Refining a minibinder against a bacterial TIR domain

The target is a TIR domain-containing protein from a Chloroflexota bacterium. Its binding site is a helical surface flanked by loops, and the binder is a helical protein of 80 residues. All structures and binding outcomes described here are computed, not measured.

Target sequence: MTRTVFLSFAAEDQWLASALRSEAEHRGGGLEFRDSAVWEPFGRARRAHVERLLRACSATICLVGKTTWRSDAVNWEIRKSRQLGKRVIAVRLSPEVSRFPEALIKPGVTVLPRDIEEVARALDVAA

Starting binder: MKRSLAEYLADGMVKFVLSKDKEFVKYMKEQDLDKAFKVILSYEDYYREHLKDFGIDEEEFEKALKEQIKEEMEEIKKRR

Folding the sequences together gives this model.
């Protein structure tokens, strides 16, 4: 069963998103990640592209690092994901992360450690 | 081929630096391993605390960085 999942993250965390994508590829089992060009300005064209990706994805994962909480792009992506009825899961990029994007803070939100098996397990249940 | 977490993180860092650092891109295209490696080590602020959080030895990670640079250099060579 293939799950296509949107990754939302701050630009400084792109290297960690790439690592997680590679882990999913080597793991197998049908977990595929999508993301957008995080270095491009977050304007109308980028938002339209992200919306198209979100509609094609079954869920959104927010990778929460040190600066993620203040990213307008991440907050918008999470709000849009929820608006489109997509499940939103948080993955803490380090144990020390204490601030979460405002759009992510909801009762019952799933927060996982950075572990590809935990992510895969959570998404199989959410399917 | 089985990869360690250090190898995945190193691959991510190499790709990240390729996407933003013109000097790194230059040395990667020139196949200058030593200079490319020196550039990527200057990004220590991005990865040092994460290595600690994941229990990864800095020397192990730096070795993985060098190996991932070599792999990426081979990919660049193949594309011509």
């Amino acid at each position: 069963m293939t799950r296509t999942v949107f990754l939302s993250f701050a630009a400084e965390d792109q290297w960690l998103a790439s690592a997680l994508r590679s882990e999913a590829e080597h793991r197998g089992g049908g977990l595929e990640f999508r993301d957008s060009a995080v270095w491009e300005p977050f304007g109308r064209a980028r938002r339209a592209h992200v919306e198209r990706l979100l509609r094609a994805c079954s869920a959104t994962i927010c990778l929460v690092g040190k600066t993620t909480w203040r990213s307008d792009a991440v907050n918008w992506e999470i709000r849009k994901s929820r608006q489109l009825g997509k499940r939103v899961i948080a993955v803490r990029l380090s144990p020390e992360v204490s601030r979460f994007p405002e759009a992510l803070i909801k009762p019952g939100v799933t927060v996982l450690p950075r572990d590809i098996e935990e992510v895969a397990r959570a998404l199989d249940v959410a399917a | 081929m089985k990869r360690s977490l250090a190898e995945y993180l190193a691959d991510g860092m190499v790709k990240f630096v390729l996407s933003k650092d013109k000097e790194f891109v230059k040395y990667m295209k020139e196949q200058d391993l030593d200079k490319a490696f020196k550039v990527i080590l200057s990004y220590e602020d991005y990865y040092r605390e994460h290595l600690k959080d994941f229990g990864i030895d800095e020397e192990e990670f730096e070795k993985a960085l060098k190996e991932q640079i070599k792999e990426e250099m081979e990919e660049i060579k193949k594309r011509r």

The target's helical surface runs from Gln14 and Trp15 to His26, and nearby loops supply Trp39, Lys66 and Leu93 through Glu96. The binder meets the site mainly with its first and third helices. Each candidate is compared with the reference, the best design so far, and every replacement is in the binder.

The first candidate is Phe16Ser/Leu33Val/Tyr46Ile/Glu49Asp. Phe16 rests on target Gln14, Trp15 and Trp39, Leu33 makes no lasting contact, Tyr46 grazes target Glu12 and Trp15, and Glu49 forms a salt bridge with target Lys66. The set is likely an improvement and becomes the reference. Ser16 hydrogen-bonds to target Gln14 and Ile46 packs against target Trp15, while the shorter Asp49 hardly reaches the lysine. The new contacts may outweigh the lost bridge, though no single replacement can be credited.

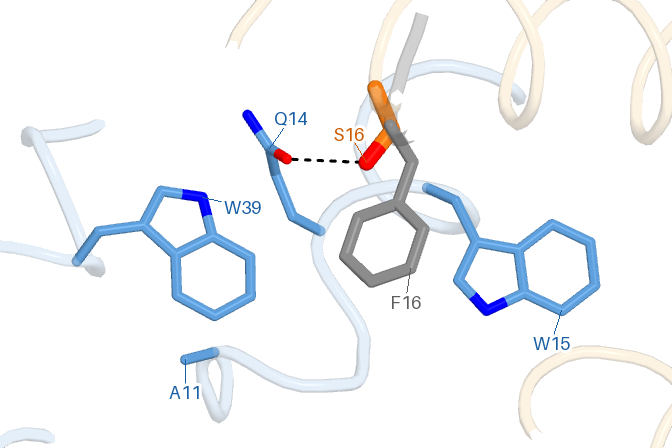
Phe16Ser near target Gln14, Trp15 and Trp39, with the old side chain gray, the new one orange and target residues blue. In every panel, a dashed line is a polar contact in that particular model; some don't hold up in repeat predictions, and the text doesn't count them.

Ser16Phe/Ile46Tyr/Asp49Glu/Phe54Tyr reverses the three interface changes just made and alters Phe54, which lies against target Leu93, Ser94 and Pro95. The predicted interaction is neither stronger nor weaker, so the reference stays. The salt bridge returns, and Tyr54 hydrogen-bonds to the backbone of target Leu93. These gains may offset the contacts given up at binder positions 16 and 46.

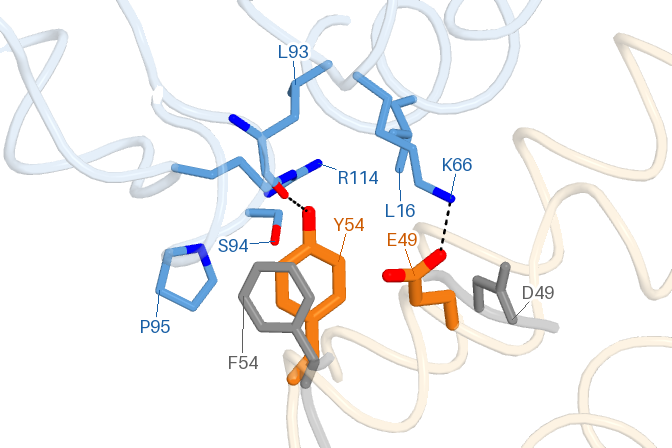
Phe54Tyr and Asp49Glu near target Lys66, Leu93 and Arg114.

Leu9Ile/Phe54Trp changes a leucine touching target Trp15 and the same loop-bound phenylalanine. With this pair introduced, predicted affinity falls sharply. Ile9 keeps its contact, but Trp54 leaves the loop for target Arg114, and hydrogen bonds to target Gln14 and Ser94 disappear. The larger ring may fit poorly, or the branched isoleucine may disturb the first helix.

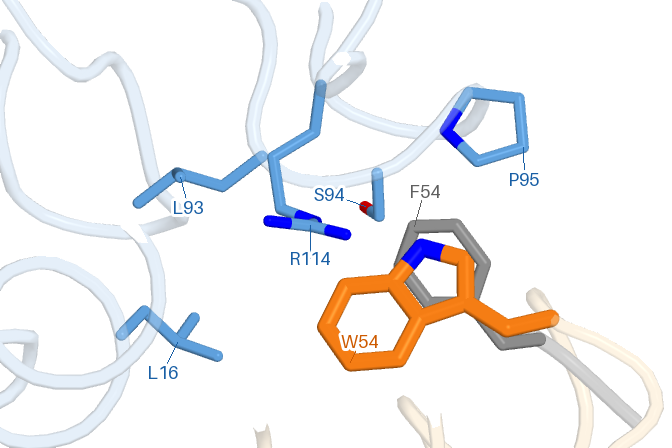
Phe54Trp near target Leu93, Ser94, Pro95 and Arg114.

In Tyr8Val/Lys20Asn, the outgoing tyrosine covers target Ser22, Glu23 and His26, and the lysine leans on target Trp39. The pair is likely a setback. Val8 touches only target Ala19 and Glu23, while Asn20 takes over from binder Ser16 in bonding to target Gln14. Valine probably covers too little of the helix.

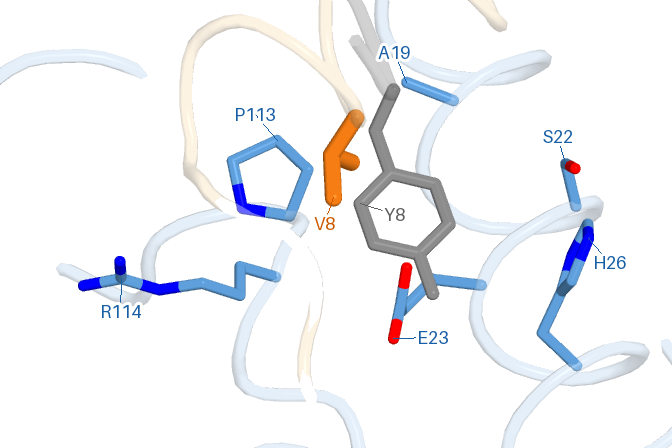
Tyr8Val near target Ala19, Ser22, Glu23 and His26.

Tyr8Met/Ser19Leu/Phe54Leu replaces the rings on the target's helix and loop, along with a serine that brushes target Gln14. Relative to the reference, it makes the modelled interaction much weaker. Met8 keeps the tyrosine's partners, but Leu54 has no stable contact, and hydrogen bonds to target Gln14 and Ser94 are lost. A loosened hold on the loop may contribute.

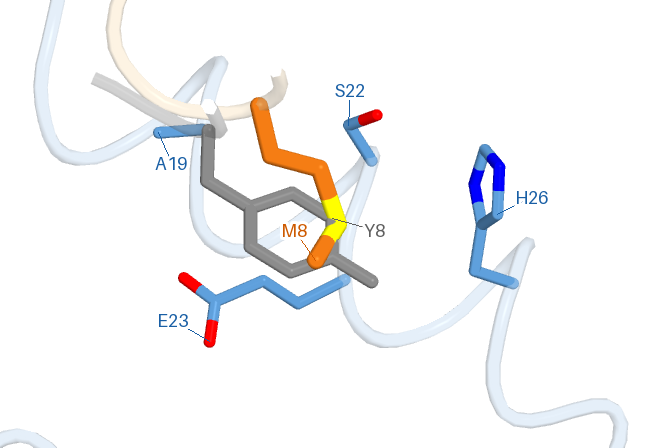
Tyr8Met near target Ser22, Glu23 and His26.

Asp11Leu/Phe61Tyr removes a hydrogen bond to target Ser22 and changes a ring at the fringe of target Trp15. Predicted affinity holds steady, and the reference is kept. Leu11 packs against the serine, binder Lys15 hydrogen-bonds to it instead, and Tyr61 remains peripheral. The aspartate's bond appears replaceable.

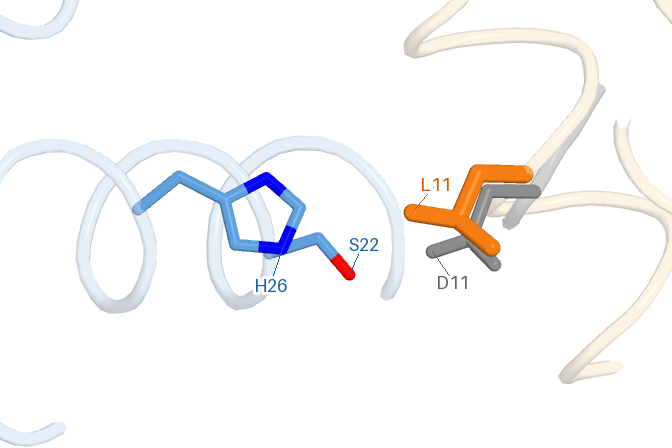
Asp11Leu near target Ser22 and His26.

Tyr8His/Leu9Ile alters neighbors that together span target Trp15, Ser22, Glu23 and His26. It is likely a major setback. The model finds no reliable binding arrangement, so contacts cannot explain the result. A smaller polar ring beside a residue less suited to helices might weaken this stretch.

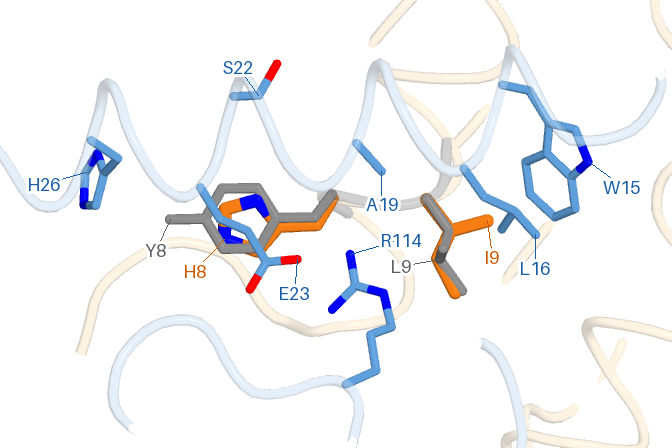
Tyr8His/Leu9Ile overlaid on the reference pose, near target Trp15, Ser22, Glu23 and His26.

Gly12Ala/Met13Leu/Ile46Leu/Phe61Ile works around target Trp15. Met13 and Ile46 press on it, Phe61 skims it, and Gly12 lies close to it and to target Ser18 and Ala19. The predicted interaction becomes much weaker, and the binder's placement is uncertain. Even conservative replacements may spoil a close fit around the tryptophan.

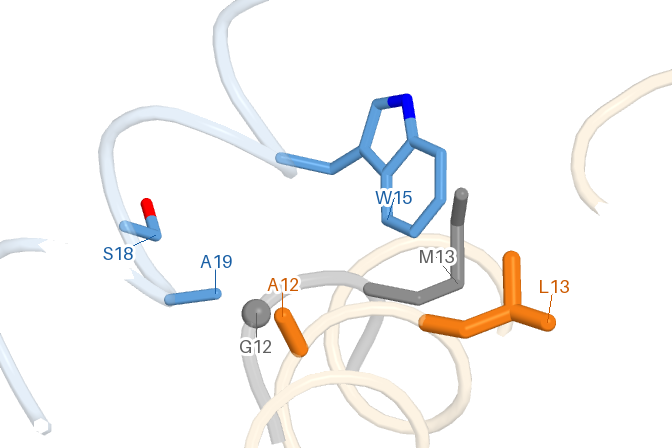
Gly12Ala and Met13Leu near target Trp15, Ser18 and Ala19.

Tyr8His/Gly12Ile revisits the tyrosine and glycine facing the target helix. Computed affinity drops steeply, with no dependable pose. Glycine lets helices approach closely, so any side chain here may get in the way, but neither glycine replacement is tested alone.

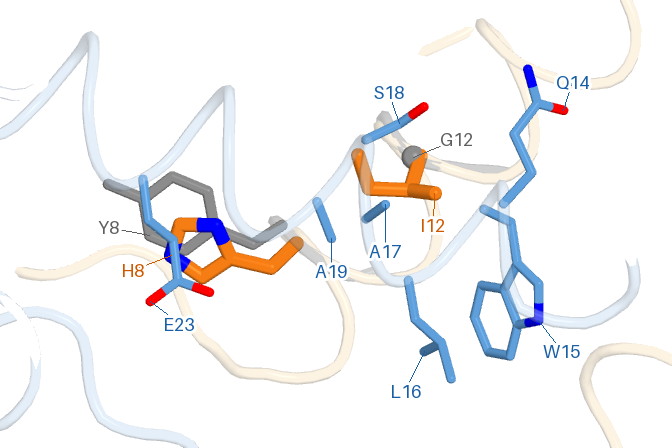
Tyr8His/Gly12Ile overlaid on the reference pose, near target Trp15, Ser18, Ala19 and Glu23.

Lys22Pro/His50Tyr changes a lysine away from the interface and a histidine packed against target Trp15 and Leu16. The pair is likely an improvement and is carried forward. Tyr50 keeps both contacts, extends to target Lys66, Leu93 and Ser94, and hydrogen-bonds to the Lys66 backbone, although binder Phe54 loses some loop contact. The longer ring plausibly links helix and loops. Pro22 stays off the target, but could matter through the binder's fold.

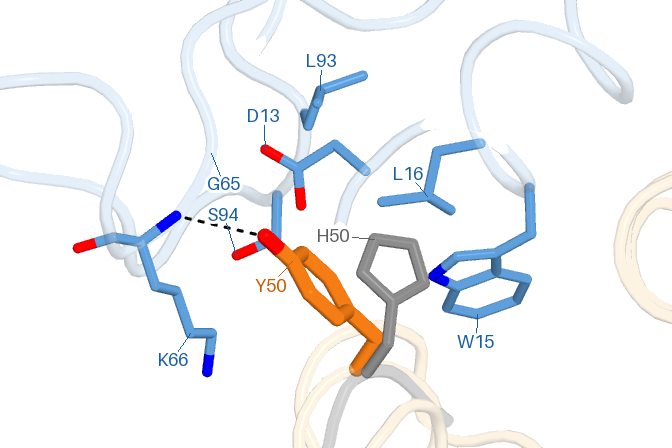
His50Tyr near target Trp15, Leu16, Lys66, Leu93 and Ser94.

Tyr47Asp/Asp49Val/Tyr50Asn/Asp53Ser rewrites the third helix. Both tyrosines touch target Trp15, Asp49 is marginal, and Asp53 forms a salt bridge with target Lys66 and a hydrogen bond with target Ser94. The modelled interaction is much weaker. None of the new residues holds a contact, and binder Ile46 also leaves the tryptophan. These small side chains probably cannot reach across the interface.

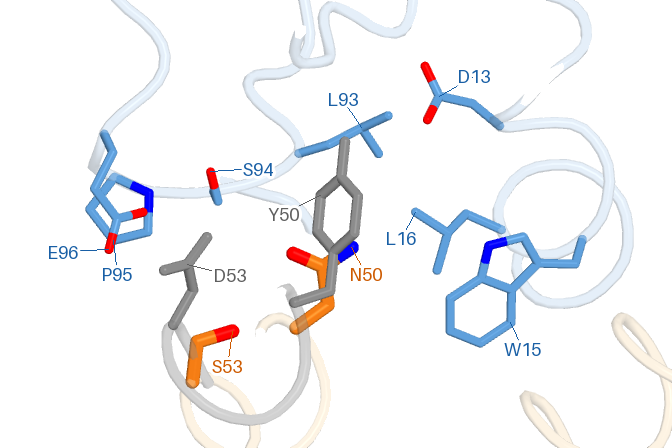
Tyr50Asn and Asp53Ser near target Trp15, Leu16, Ser94 and Glu96.

Asp11Ser/Tyr47Glu/Asp49Arg/Asp53Glu affects residues facing target Ser22, Trp15, Lys66 and Ser94. Predicted affinity falls greatly, and no trustworthy pose emerges. Charge offers a possible reason: Arg49 would sit near target Lys66, and Glu47 would put an acid against the tryptophan.

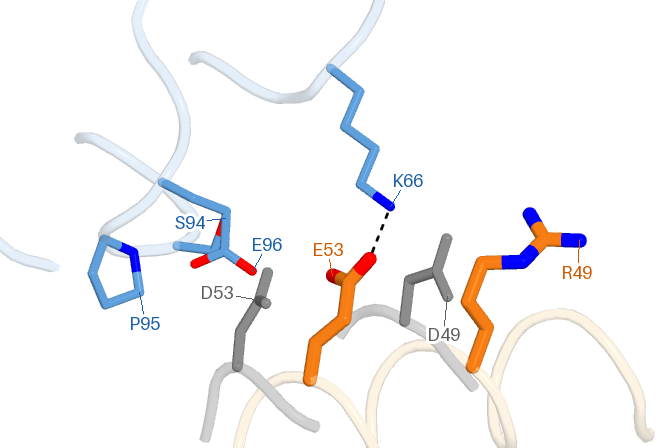
Asp53Glu and Asp49Arg near target Lys66, Ser94 and Glu96.

Tyr8Val/Met13Phe changes the ring on the target helix and a methionine on target Trp15. It is likely a setback. Phe13 keeps the tryptophan contact, while Val8 again misses target Ser22 and His26. Two similar outcomes with different companions cast suspicion on the valine.

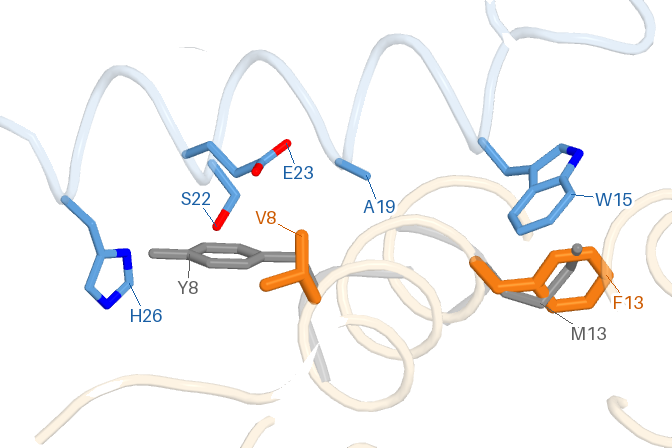
Tyr8Val and Met13Phe near target Trp15, Ala19, Glu23 and His26.

Met1Ser/Ser19Glu/Leu41Val involves two residues without lasting contacts and Ser19, which only brushes target Gln14. It makes the predicted interaction stronger and becomes the reference. Glu19 hydrogen-bonds to the glutamine, Ser1 grazes target His26, and Val41 stays clear. Glutamate's longer reach is the most visible explanation, though it is not isolated.

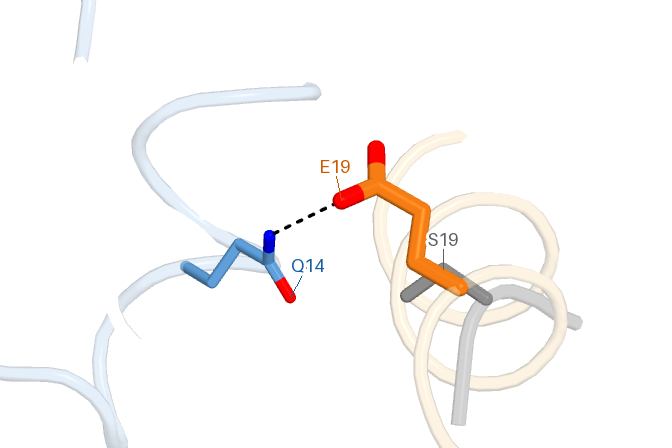
Ser19Glu beside target Gln14.

Tyr8Trp/Tyr50Phe alters the ring covering target Ser22, Glu23 and His26, and the ring that now hydrogen-bonds to target Asp13 and the Lys66 backbone. Expected affinity falls sharply. Trp8 keeps the same partners, but Phe50, lacking a hydroxyl, loses both bonds, and contacts with target Gln14 and Trp39 also lapse. The hydroxyl probably matters, although the bulk of Trp8 may share the blame.

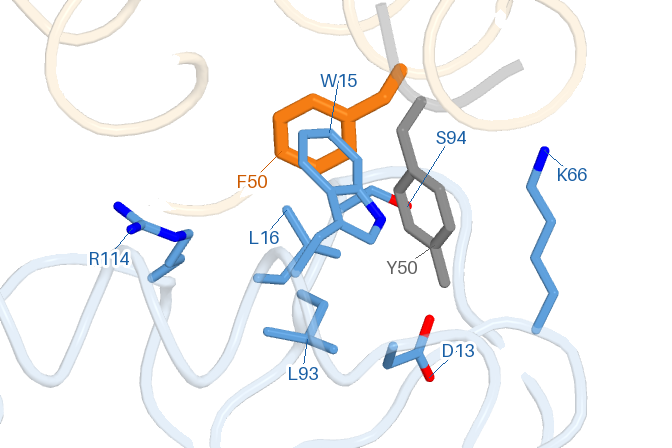
Tyr50Phe near target Asp13, Trp15, Leu16 and Lys66.

Leu9Glu/Asp11His replaces the leucine on target Trp15 and the aspartate bonded to target Ser22. It is likely a large setback, and the model cannot place the binder with confidence. Since position 11 tolerated leucine, burying a charge at position 9 is the likelier cause.

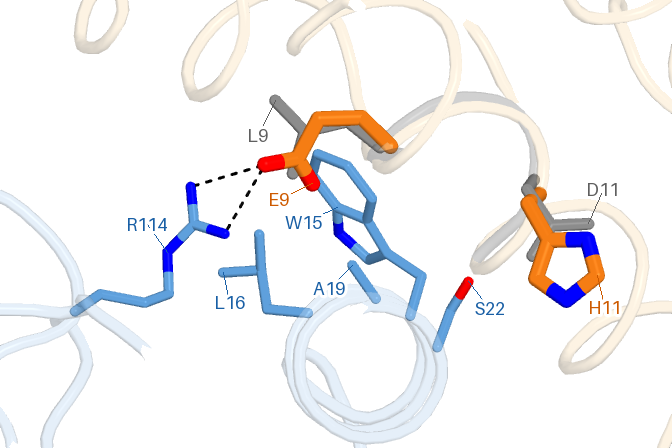
Leu9Glu and Asp11His near target Trp15, Ala19 and Ser22.

Asp11Val/Ile46Met/Phe61Glu changes that aspartate and two residues now packed against target Trp15. The computed interaction is much weaker, with no reliable structure to inspect. Glu61 would bring a charge to the tryptophan's nonpolar surroundings, which may be costly.

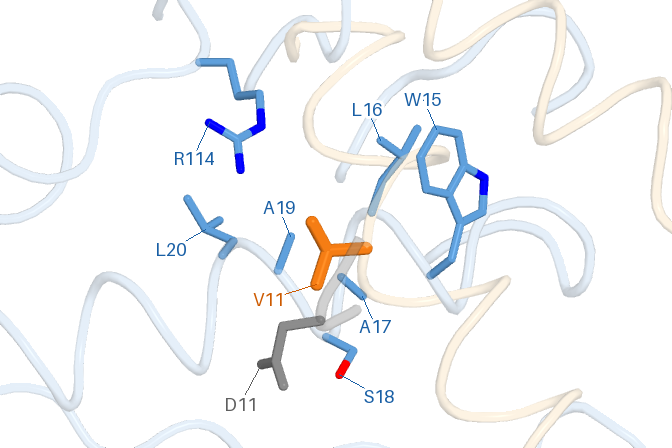
Asp11Val overlaid on the reference pose, near target Trp15, Ser18 and Ala19.

In Arg3Tyr/Leu9Met/Tyr47Phe/Asp49Leu, Leu9 and Tyr47 start on target Trp15, while Arg3 and Asp49 graze target Ser22 and Lys66, respectively. Predicted affinity falls steeply. Tyr3 meets target His26 and Met9 spreads onto target Leu16 and Ala19, but the binder shifts. Its Ser16 and Glu19 lose contacts with target Gln14, and its Asp11 approaches the like-charged target Glu25. The added packing seems not to repay the displacement.

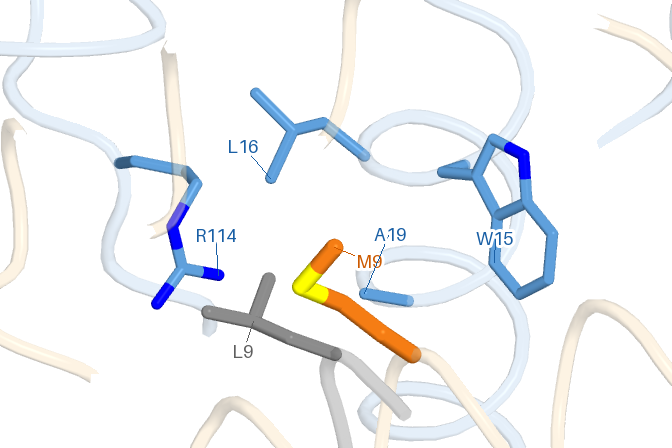
Leu9Met near target Trp15, Leu16 and Ala19.

The best design combines Phe16Ser/Leu33Val/Tyr46Ile/Glu49Asp, Lys22Pro/His50Tyr and Met1Ser/Ser19Glu/Leu41Val. It is predicted to bind far better than the starting design, and its interface is modelled with confidence.

Final binder: SKRSLAEYLADGMVKSVLEKDPEFVKYMKEQDVDKAFKVIVSYEDIYRDYLKDFGIDEEEFEKALKEQIKEEMEEIKKRR

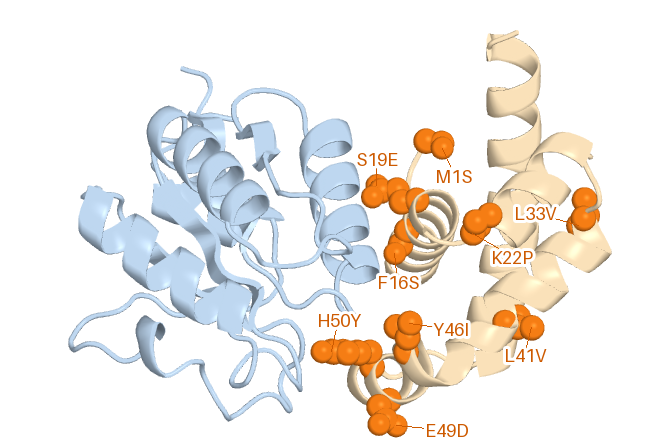
The final complex, with the target pale blue, the binder pale orange and side chains that differ from the start as orange spheres.

The predictions favor a binder that encloses target Trp15 with nonpolar and aromatic side chains, here Leu9, Met13, Ile46, Tyr47, Tyr50 and Phe61. They favor tyrosine at binder position 8 along the target helix, glycine at 12, and phenylalanine or tyrosine at 54 beside the loop. Polar groups suit the rim: binder Ser16 and Glu19 bond to target Gln14, Tyr50 to target Asp13 and the Lys66 backbone, and Asp53 to target Lys66 and Ser94. Binder position 11 accepts aspartate or leucine.

Because replacements always come in groups, the cautions are inferences. The predictions disfavor acids against target Trp15, added bulk at binder position 12, shortened side chains on the third helix's binding face, and loss of the tyrosine at position 8 or 50.